# Fitting an antibody to a RelE/ParE toxin

The surface this binder covers combines the target's N-terminal stretch with neighbouring helices, where charged side chains mingle with hydrophobic ones. The target is a type II toxin-antitoxin system RelE/ParE family toxin from Methanoregula sp., and the binder is an antibody Fv.

Target sequence: MDIVGFKTPELQAICESEREANRKLGAPCAKKLRTRLSEIQAAPFATNLPAGNPHELKRERAGEYSLSLVGLVRLTFVPANSPVPTKDGRIDWSKVNKVTIEYIGNYHDY

Starting binder: VH: EVQLVESGGGLVQPGGSLRLSCAASGLTLSDNAMRWVRQAPGKGLEWVSLILPDGKTYYADSVKGRFIISRHNSKNILYLQMNSLRAEDTAVYFCARPFMLHILDVWGQGTAVTVSA VL: DIQLTQSPSFLSASVGDRVTITCRASQGIGYRLAWYQQKPGRAPKLLIYAASILRSGVPSRFSGSGSGTVFTLTISSLQPEDFATYYCQQYYSDPYTFGQGTKLEIK

Predicted complex (target, then binder):
């Protein structure tokens, strides 16, 4: 899939810089982030992601797709296809091949 | 801070050999897809070789069978063994690593190799 | 291998000018194109990746566009430090090939 954007400049800096990723996330989590970004770029579609318990989020984070990093820390992304692929009024993740990185953190601790 | 420093370049006769080194600091080579890229005088950039974190290696057709990429994990040094050197191998050689596995962001200063009689 | 062809190969311009450099790929590469700036005796510097994402810390006068086979780098108002050679690179499939370069010189 093509990563075509980031939600915020801070998130972009974390994904671009090993130093920034290490500083913000710690070394084990930063290493996992690099692995997940590589897997995203290698997979043809979101449903082809090989690891990290890939799944669609619900409720307040509906429309995001989640990958595990370390512990409870997650990486999420949203579709960037134009138009966004849908089936039965829902995002068709089997046809999502362009993404914007949306969030890195623990969304379980609201 | 991440730094890559190449060394081992020089003047060599055709058919000769050289080993280039790339000393890394601020990163672990075995966690990265490390690459060698070269630039002939007055010419563009040309990829040469790649070593993946798992140790798999890849080469440009122009150097395959003559060049060997390797690394020493405890010393954190990347190597390029260049054998059966030809005049067309004359270039500045850079080591580089990606920040998103595929996009080269960190480059060394380069080391010059001249192959002439 | 995927061939990248830049146009023009050479460009003469003045400070304050708007310039555009084109990169054409021999096959579709989606958005997997990067732009580098290189000054004499220096290593290349990454400017743009994913065709249009500006690397953190790169001035906003640089922009990129395109997808598939045709891509452009634009500098909206040239500064003295922008006179350099510019390369496109595809990272769609190995080997990651480069364009032949575009030399941008002061007029």
């Amino acid at each position: 899939m093509d990563i075509v954007g980031f939600k915020t400049p801070e998130l972009q800096a974390i994904c671009e810089s090993e130093r920034e990723a290490n500083r913000k996330l710690g070394a084990p989590c930063a290493k996992k982030l690099r692995t997940r970004l590589s897997e995203i770029q290698a997979a043809p579609f979101a449903t082809n992601l090989p690891a990290g318990n890939p799944h669609e989020l619900k409720r307040e984070r509906a429309g995001e797709y989640s990958l595990s990093l370390v512990g409870l820390v997650r990486l999420t992304f949203v579709p960037a296809n134009s138009p966004v692929p849908t089936k039965d009024g829902r995002i068709d993740w089997s046809k999502v091949n362009k993404v914007t990185i949306e969030y890195i953190g623990n969304y379980h601790d609201y | 801070e991440v730094q890559l420093v190449e060394s081992g370049g020089g003047l060599v006769q055709p058919g000769g050999s050289l080993r280039l080194s790339c000393a890394a600091s601020g990163l672990t080579l075995s966690d990265n897809a490390m690459r060698w890229v070269r630039q002939a005088p007055g010419k563009g950039l040309e990829w040469v070789s790649l070593i993946l974190p798992d140790g798999k290696t890849y080469y440009a057709d122009s150097v395959k069978g003559r060049f060997i990429i390797s690394r020493h994990n405890s010393k954190n040094i990347l190597y390029l063994q260049m054998n059966s050197l030809r005049a067309e191998d004359t270039a500045v050689y850079f080591c580089a690593r990606p920040f998103m596995l595929h996009i080269l962001d960190v480059w060394g200063q380069g080391t010059a190799v001249t192959v002439s009689a | 291998d995927i061939q990248l062809t830049q146009s023009p190969s050479f460009l003469s311009a003045s400070v304050g000018d708007r310039v555009t450099i084109t990169c054409r790929a021999s096959q579709g590469i989606g958005y997997r194109l990067a732009w580098y700036q290189q000054k004499p005796g220096r290593a290349p510097k990454l400017l743009i990746y994913a065709a249009s994402i500006l690397r953190s810390g790169v001035p906003s006068r640089f922009s990129g566009s395109g997808s598939g086979t045709v891509f452009t780098l634009t500098i909206s108002s040239l500064q003295p430090e922008d006179f350099a050679t510019y390369y496109c690179q595809q990272y769609y499939s190995d080997p990651y090939t480069f364009g032949q370069g575009t030399k941008l010189e002061i007029k």

Every structure and binding effect here is computed, not measured. Binder residues carry HC or LC for heavy or light chain, and unmarked residues are the target's. Numbering is sequential along each chain. Each variant is built on, and compared with, the running best.

## The N-terminal edge

LC Tyr31, in CDR-L1, rests against Asp2, Val4 and Lys98. Does LC Y31F leave predicted affinity intact? No, it drops sharply, and the model cannot place the binder reliably. Perhaps a ring without its hydroxyl sits poorly between those charges.

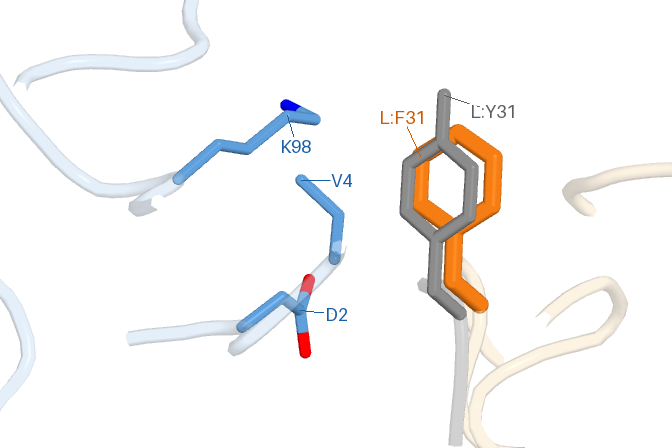
LC Y31F on the earlier pose near Asp2, Val4 and Lys98, with the old side chain gray, the new one orange and target residues blue. In every panel, a dashed line is a polar contact in that particular model; the text goes by what most predictions agree on, which may be fewer bonds.

What does LC Y31I at the same spot do to the bound state, alongside HC L29S at a CDR-H1 position with no lasting contact? The modelled complex is stabilised, and this becomes the running best. LC Ile31 touches only Asp2, HC Ser29 stays clear, and HC Met100 loses a backbone hydrogen bond to Gln41. The contacts don't explain the gain, but evidently the hydroxyl is not essential.

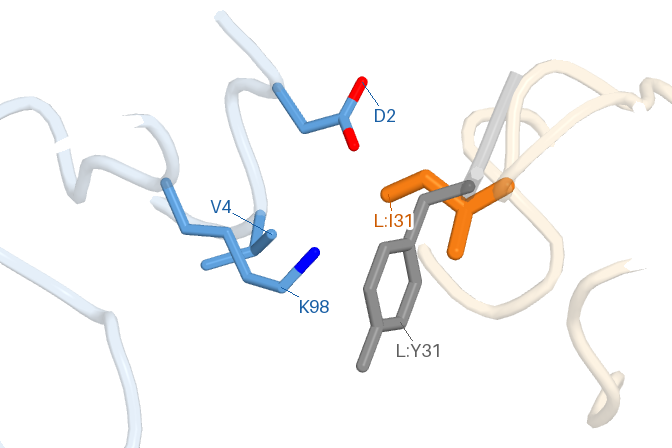
LC Y31I with Asp2, Val4 and Lys98.

LC Arg32 forms a salt bridge with Asp2 and hydrogen-bonds to the backbones of Met1 and Gln41, while LC Ala50 grazes Ile3. After LC R32Y and LC A50E, does the binder hold on more or less avidly? Far less, the prediction says, with no dependable pose. Removing a positive charge and adding a negative one near Asp2 is a plausible cause.

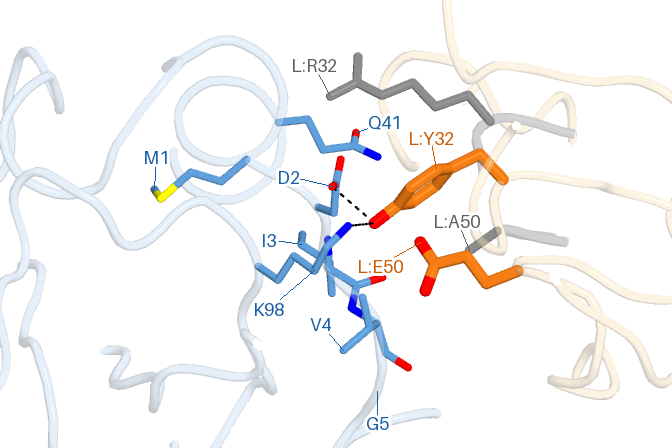
LC R32Y and LC A50E with Met1, Asp2, Ile3 and Gln41.

LC Ile31 touches Asp2, and framework residue LC Tyr49 lies against Phe6 and Glu16, hydrogen-bonding to the latter. With LC I31L and LC Y49P, would the antibody be worse at gripping its target, or better? Much worse in the model, which finds no convincing complex. Proline removes the aromatic ring and may distort the approach to CDR-L2, though the leucine could also contribute.

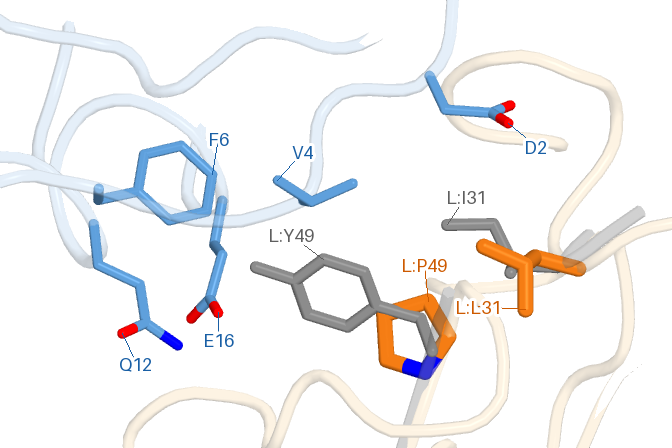
LC Y49P and LC I31L on the earlier pose, with Asp2, Phe6 and Glu16.

LC I31F swaps the residue touching Asp2, while HC I103V shortens a CDR-H3 side chain with no regular partner. Is binding increased, decreased or unchanged? Predicted binding is decreased. LC Phe31 reaches Asp2, Val4 and Lys98, and the HC Met100 bond to Gln41 returns. Both variants with phenylalanine here lose ground, so more contact need not mean a better fit.

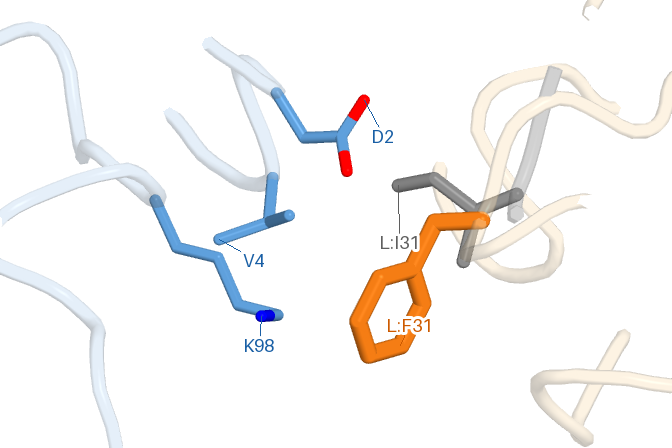
LC I31F with Asp2, Val4 and Lys98.

## Around Glu16 and Arg34

In CDR-H3, HC Phe99 lies along Glu16, Ser17 and Glu18, and HC Asp105 brushes Glu16. Is HC F99Y with HC D105H affinity-enhancing, affinity-reducing or neutral? Affinity-enhancing, as computed, and both join the running best. HC Tyr99 only skims Glu16 and Arg34, and HC His105 has no steady partner. HC Met100 trades Leu37 for Ser17 and Glu18, and HC Glu1 hydrogen-bonds to Ser17. Removing an acid near Glu16 may ease repulsion, or the repacking may matter more.

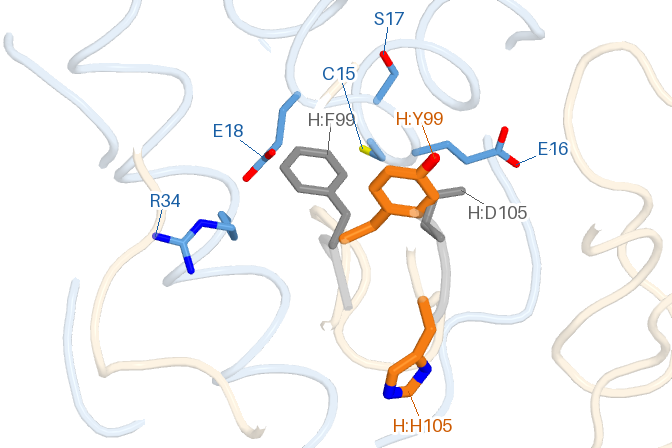
HC F99Y and HC D105H with Glu16, Ser17, Glu18 and Arg34.

HC Asp31, in CDR-H1, now forms a salt bridge with Arg34, and LC Arg55, in CDR-L2, lightly touches Gln12 and Glu16. Does predicted affinity survive HC D31E with LC R55Q? No, it falls steeply. LC Gln55 settles against Glu16, but HC Glu31 loses the bridge, and the new contacts with Ser17 and Glu18 disappear. The longer acid may be misplaced, or the positive charge near Glu16 may be missed.

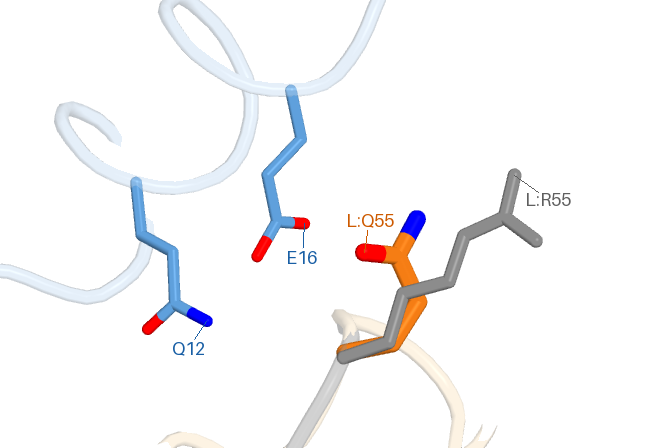
LC R55Q with Gln12 and Glu16.

HC Met100 nestles among Cys15 through Glu18, Leu33 and Arg34, while LC Ile53 leans on Val4. How do HC M100P and LC I53S affect the bound state? It is predicted to be strongly destabilised, leaving no trustworthy pose. Both give up hydrophobic reach, and proline may also bend CDR-H3.

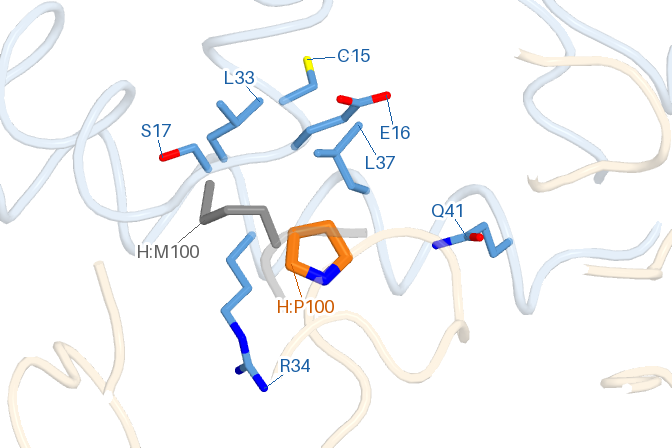
HC M100P with Cys15, Glu16, Leu33 and Arg34.

HC D31A removes the acid paired with Arg34, and LC R55H replaces the arginine beside Gln12 and Glu16. Is binding more or less avid? Much less, by prediction, and the binder's position becomes uncertain. Alanine cannot form a salt bridge and histidine is mostly uncharged, so either lost charge could be responsible.

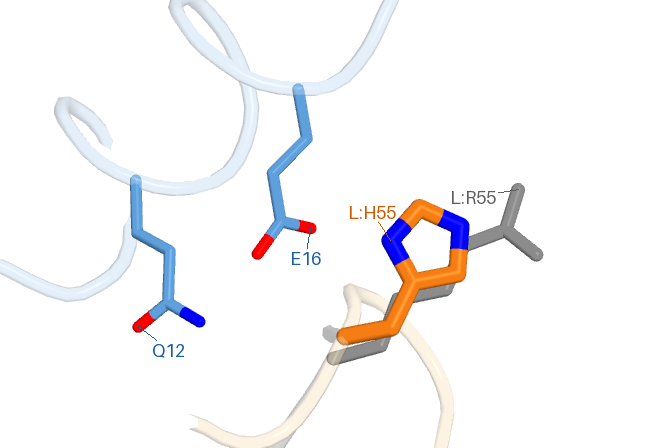
LC R55H on the earlier pose, with Gln12 and Glu16.

HC Met100 sits between the Cys15 and Leu33 stretches, and LC Ser56 hydrogen-bonds to Glu16, including through the backbone. Would HC M100L with LC S56P help or hurt? The pair badly hurts predicted binding, and no clear pose emerges. Proline has neither a hydroxyl nor a backbone NH to donate, and branched leucine may fit less well than flexible methionine.

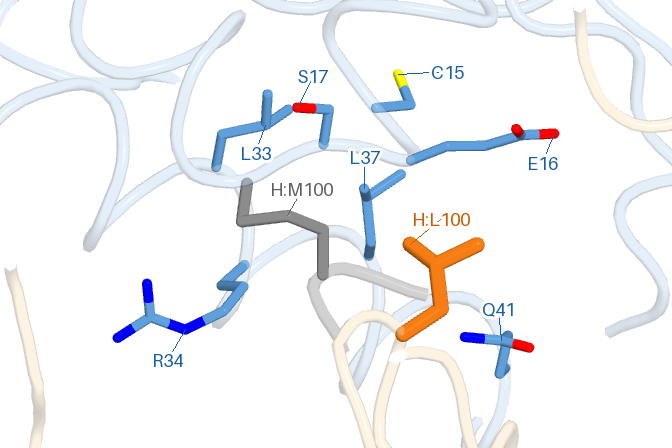
HC M100L with Cys15, Glu16, Leu33 and Arg34.

## CDR-L2 and CDR-H3

LC Ile53 touches Val4, and LC Leu54 makes a backbone hydrogen bond to Gln12. Do LC I53V and LC L54N raise binding, lower it or leave it unchanged? They raise it in the model and enter the running best. Both contacts persist, and HC Met100 regains Leu37. Valine apparently suffices against Val4, and a backbone bond can survive a side-chain swap, but which substitution helps is unresolved.

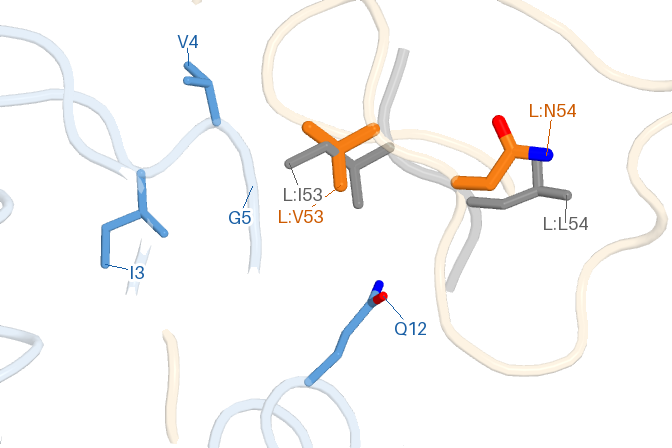
LC I53V and LC L54N with Val4 and Gln12.

HC Tyr99 now makes a backbone hydrogen bond to Arg34, and LC Tyr49 bonds to and rests on Glu16. Does HC Y99L with LC Y49F enhance affinity, reduce it or act neutrally? It is computed to be about neutral and is not kept. HC Leu99 only grazes Glu16, Glu18 and Arg34, while LC Phe49 turns to Phe6. Ring packing may offset the lost hydrogen bonds.

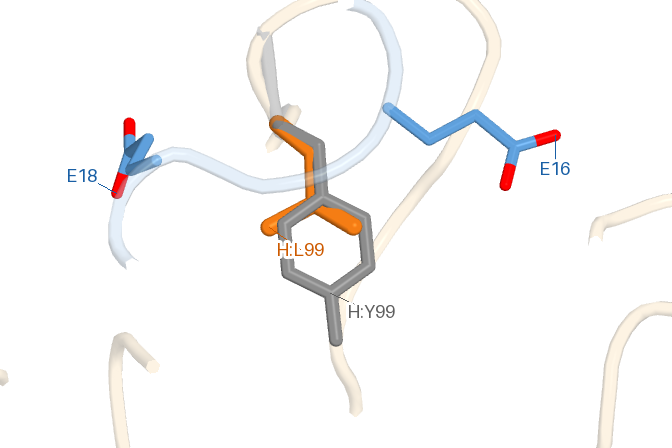
HC Y99L with Glu16 and Glu18.

LC Arg55 still just brushes Gln12 and Glu16. Does LC R55K preserve predicted affinity? Yes, roughly, so the running best stands. Lysine makes the same light contacts, suggesting that either positive side chain serves.

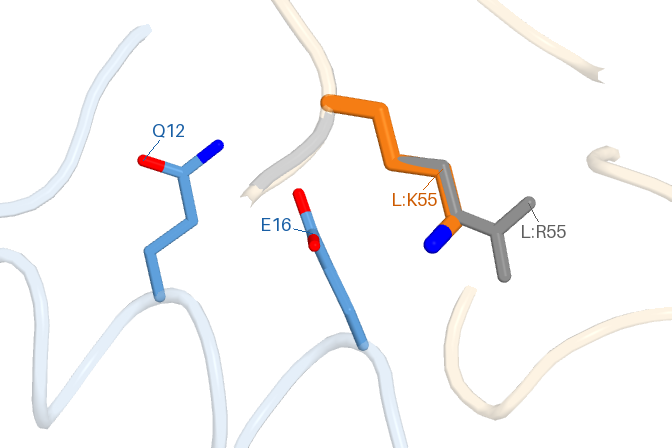
LC R55K with Gln12 and Glu16.

HC Y99G strips the side chain from the residue whose backbone bond engages Arg34. What happens to the bound state? It is predicted to be stabilised, giving a new running best. HC Gly99 keeps that bond, and HC Pro98 adds its own backbone bond to Arg34. Glycine probably gives the loop room and flexibility to meet the arginine.

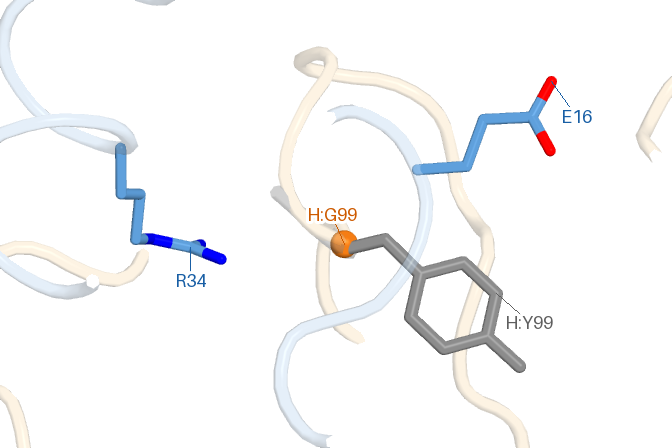
HC Y99G with Glu16 and Arg34.

On this background, does LC R55K, at the fringe of Gln12 and Glu16, make binding more or less avid? Apparently neither, in the model, and arginine stays. Lysine keeps the faint contacts and the charge. The HC Pro98 bond to Arg34 drops out at no evident cost, so it may not be the whole reason glycine helps.

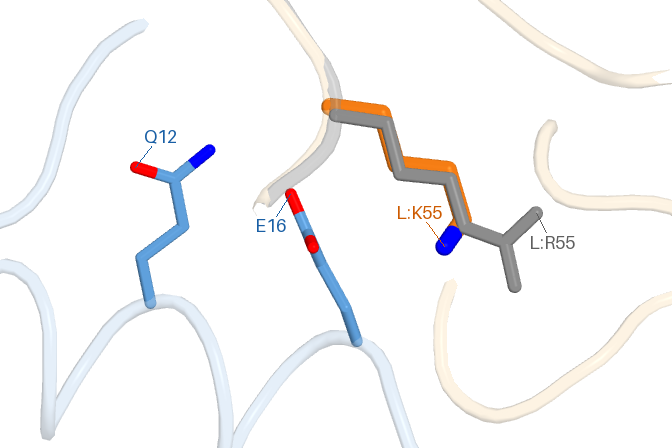
LC R55K with Gln12 and Glu16.

## The heavy-chain rim

HC Ala33, in CDR-H1, has no consistent target contact. Would HC A33S leave the antibody a weaker binder or a stronger one? Neither, by prediction, and it is not carried forward. Serine's hydroxyl finds no target partner, which likely explains the indifference.

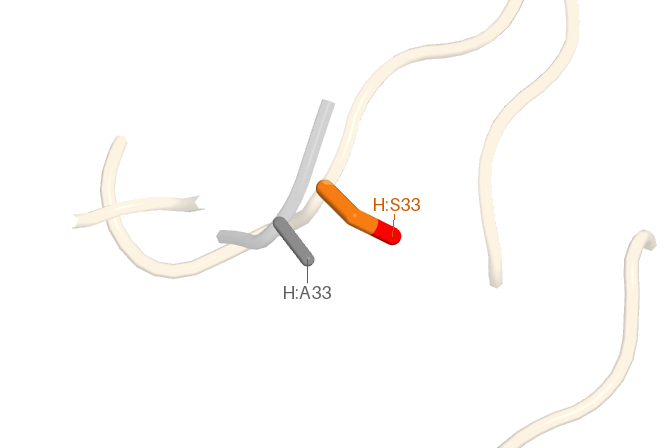
HC A33S, with no target residue close enough to draw.

HC Leu52 and HC Tyr58, in CDR-H2, also stand clear of the target. With HC L52D and HC Y58E, is binding increased, decreased or unchanged? Computed binding is about unchanged, and neither is kept. The acids make no steady contact. Elsewhere, HC Asn32 loses its hydrogen bond to Arg34, while HC Thr28 meets Asn22 and LC Tyr49 reaches Phe6 and Gln12, shifts that may cancel.

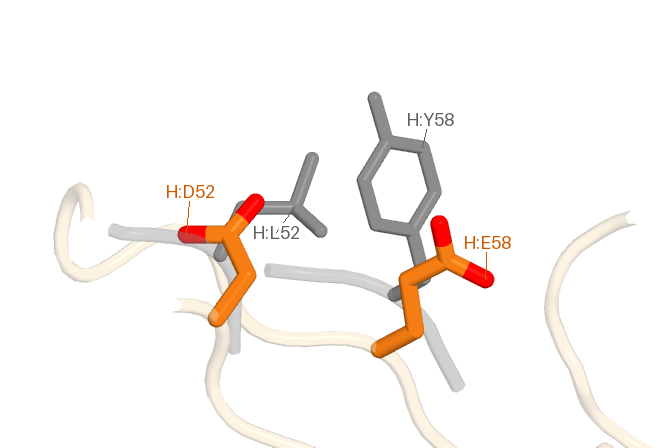
HC L52D and HC Y58E, with no target residue close enough to draw.

## What the target wants

The best design overall carries HC L29S, F99G and D105H with LC Y31I, I53V and L54N. It is predicted to bind far better than the start, with a confidently modelled interface.

Its sequence: VH: EVQLVESGGGLVQPGGSLRLSCAASGLTSSDNAMRWVRQAPGKGLEWVSLILPDGKTYYADSVKGRFIISRHNSKNILYLQMNSLRAEDTAVYFCARPGMLHILHVWGQGTAVTVSA VL: DIQLTQSPSFLSASVGDRVTITCRASQGIGIRLAWYQQKPGRAPKLLIYAASVNRSGVPSRFSGSGSGTVFTLTISSLQPEDFATYYCQQYYSDPYTFGQGTKLEIK

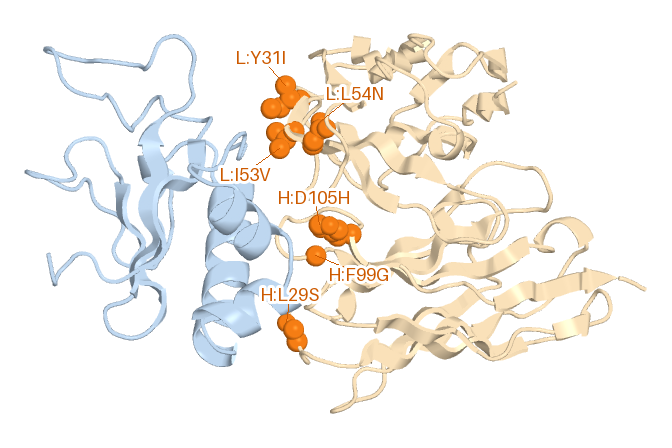
The final complex, with the target pale blue, the binder pale orange and side chains that differ from the start as orange spheres.

The predictions favor a CDR-H3 that lays flexible, hydrophobic HC Met100 between Cys15 and Leu37, next to a glycine at HC 99 whose backbone meets Arg34. HC Asn32 also bonds to Arg34, and HC Arg97 pairs with Glu18. On the light chain, they favor LC Arg32 against Asp2, isoleucine at LC 31 and a small hydrophobe at LC 53 against Val4. Around Glu16, they favor an aromatic ring at LC 49, a positive residue at LC 55 and hydrogen bonding from LC Ser56.

They disfavor phenylalanine at LC 31. With less certainty, since these changes come in pairs, they also argue against an acid at LC 50, replacing HC Asp31 or HC Met100, and proline at LC 49, LC 56 or HC 100.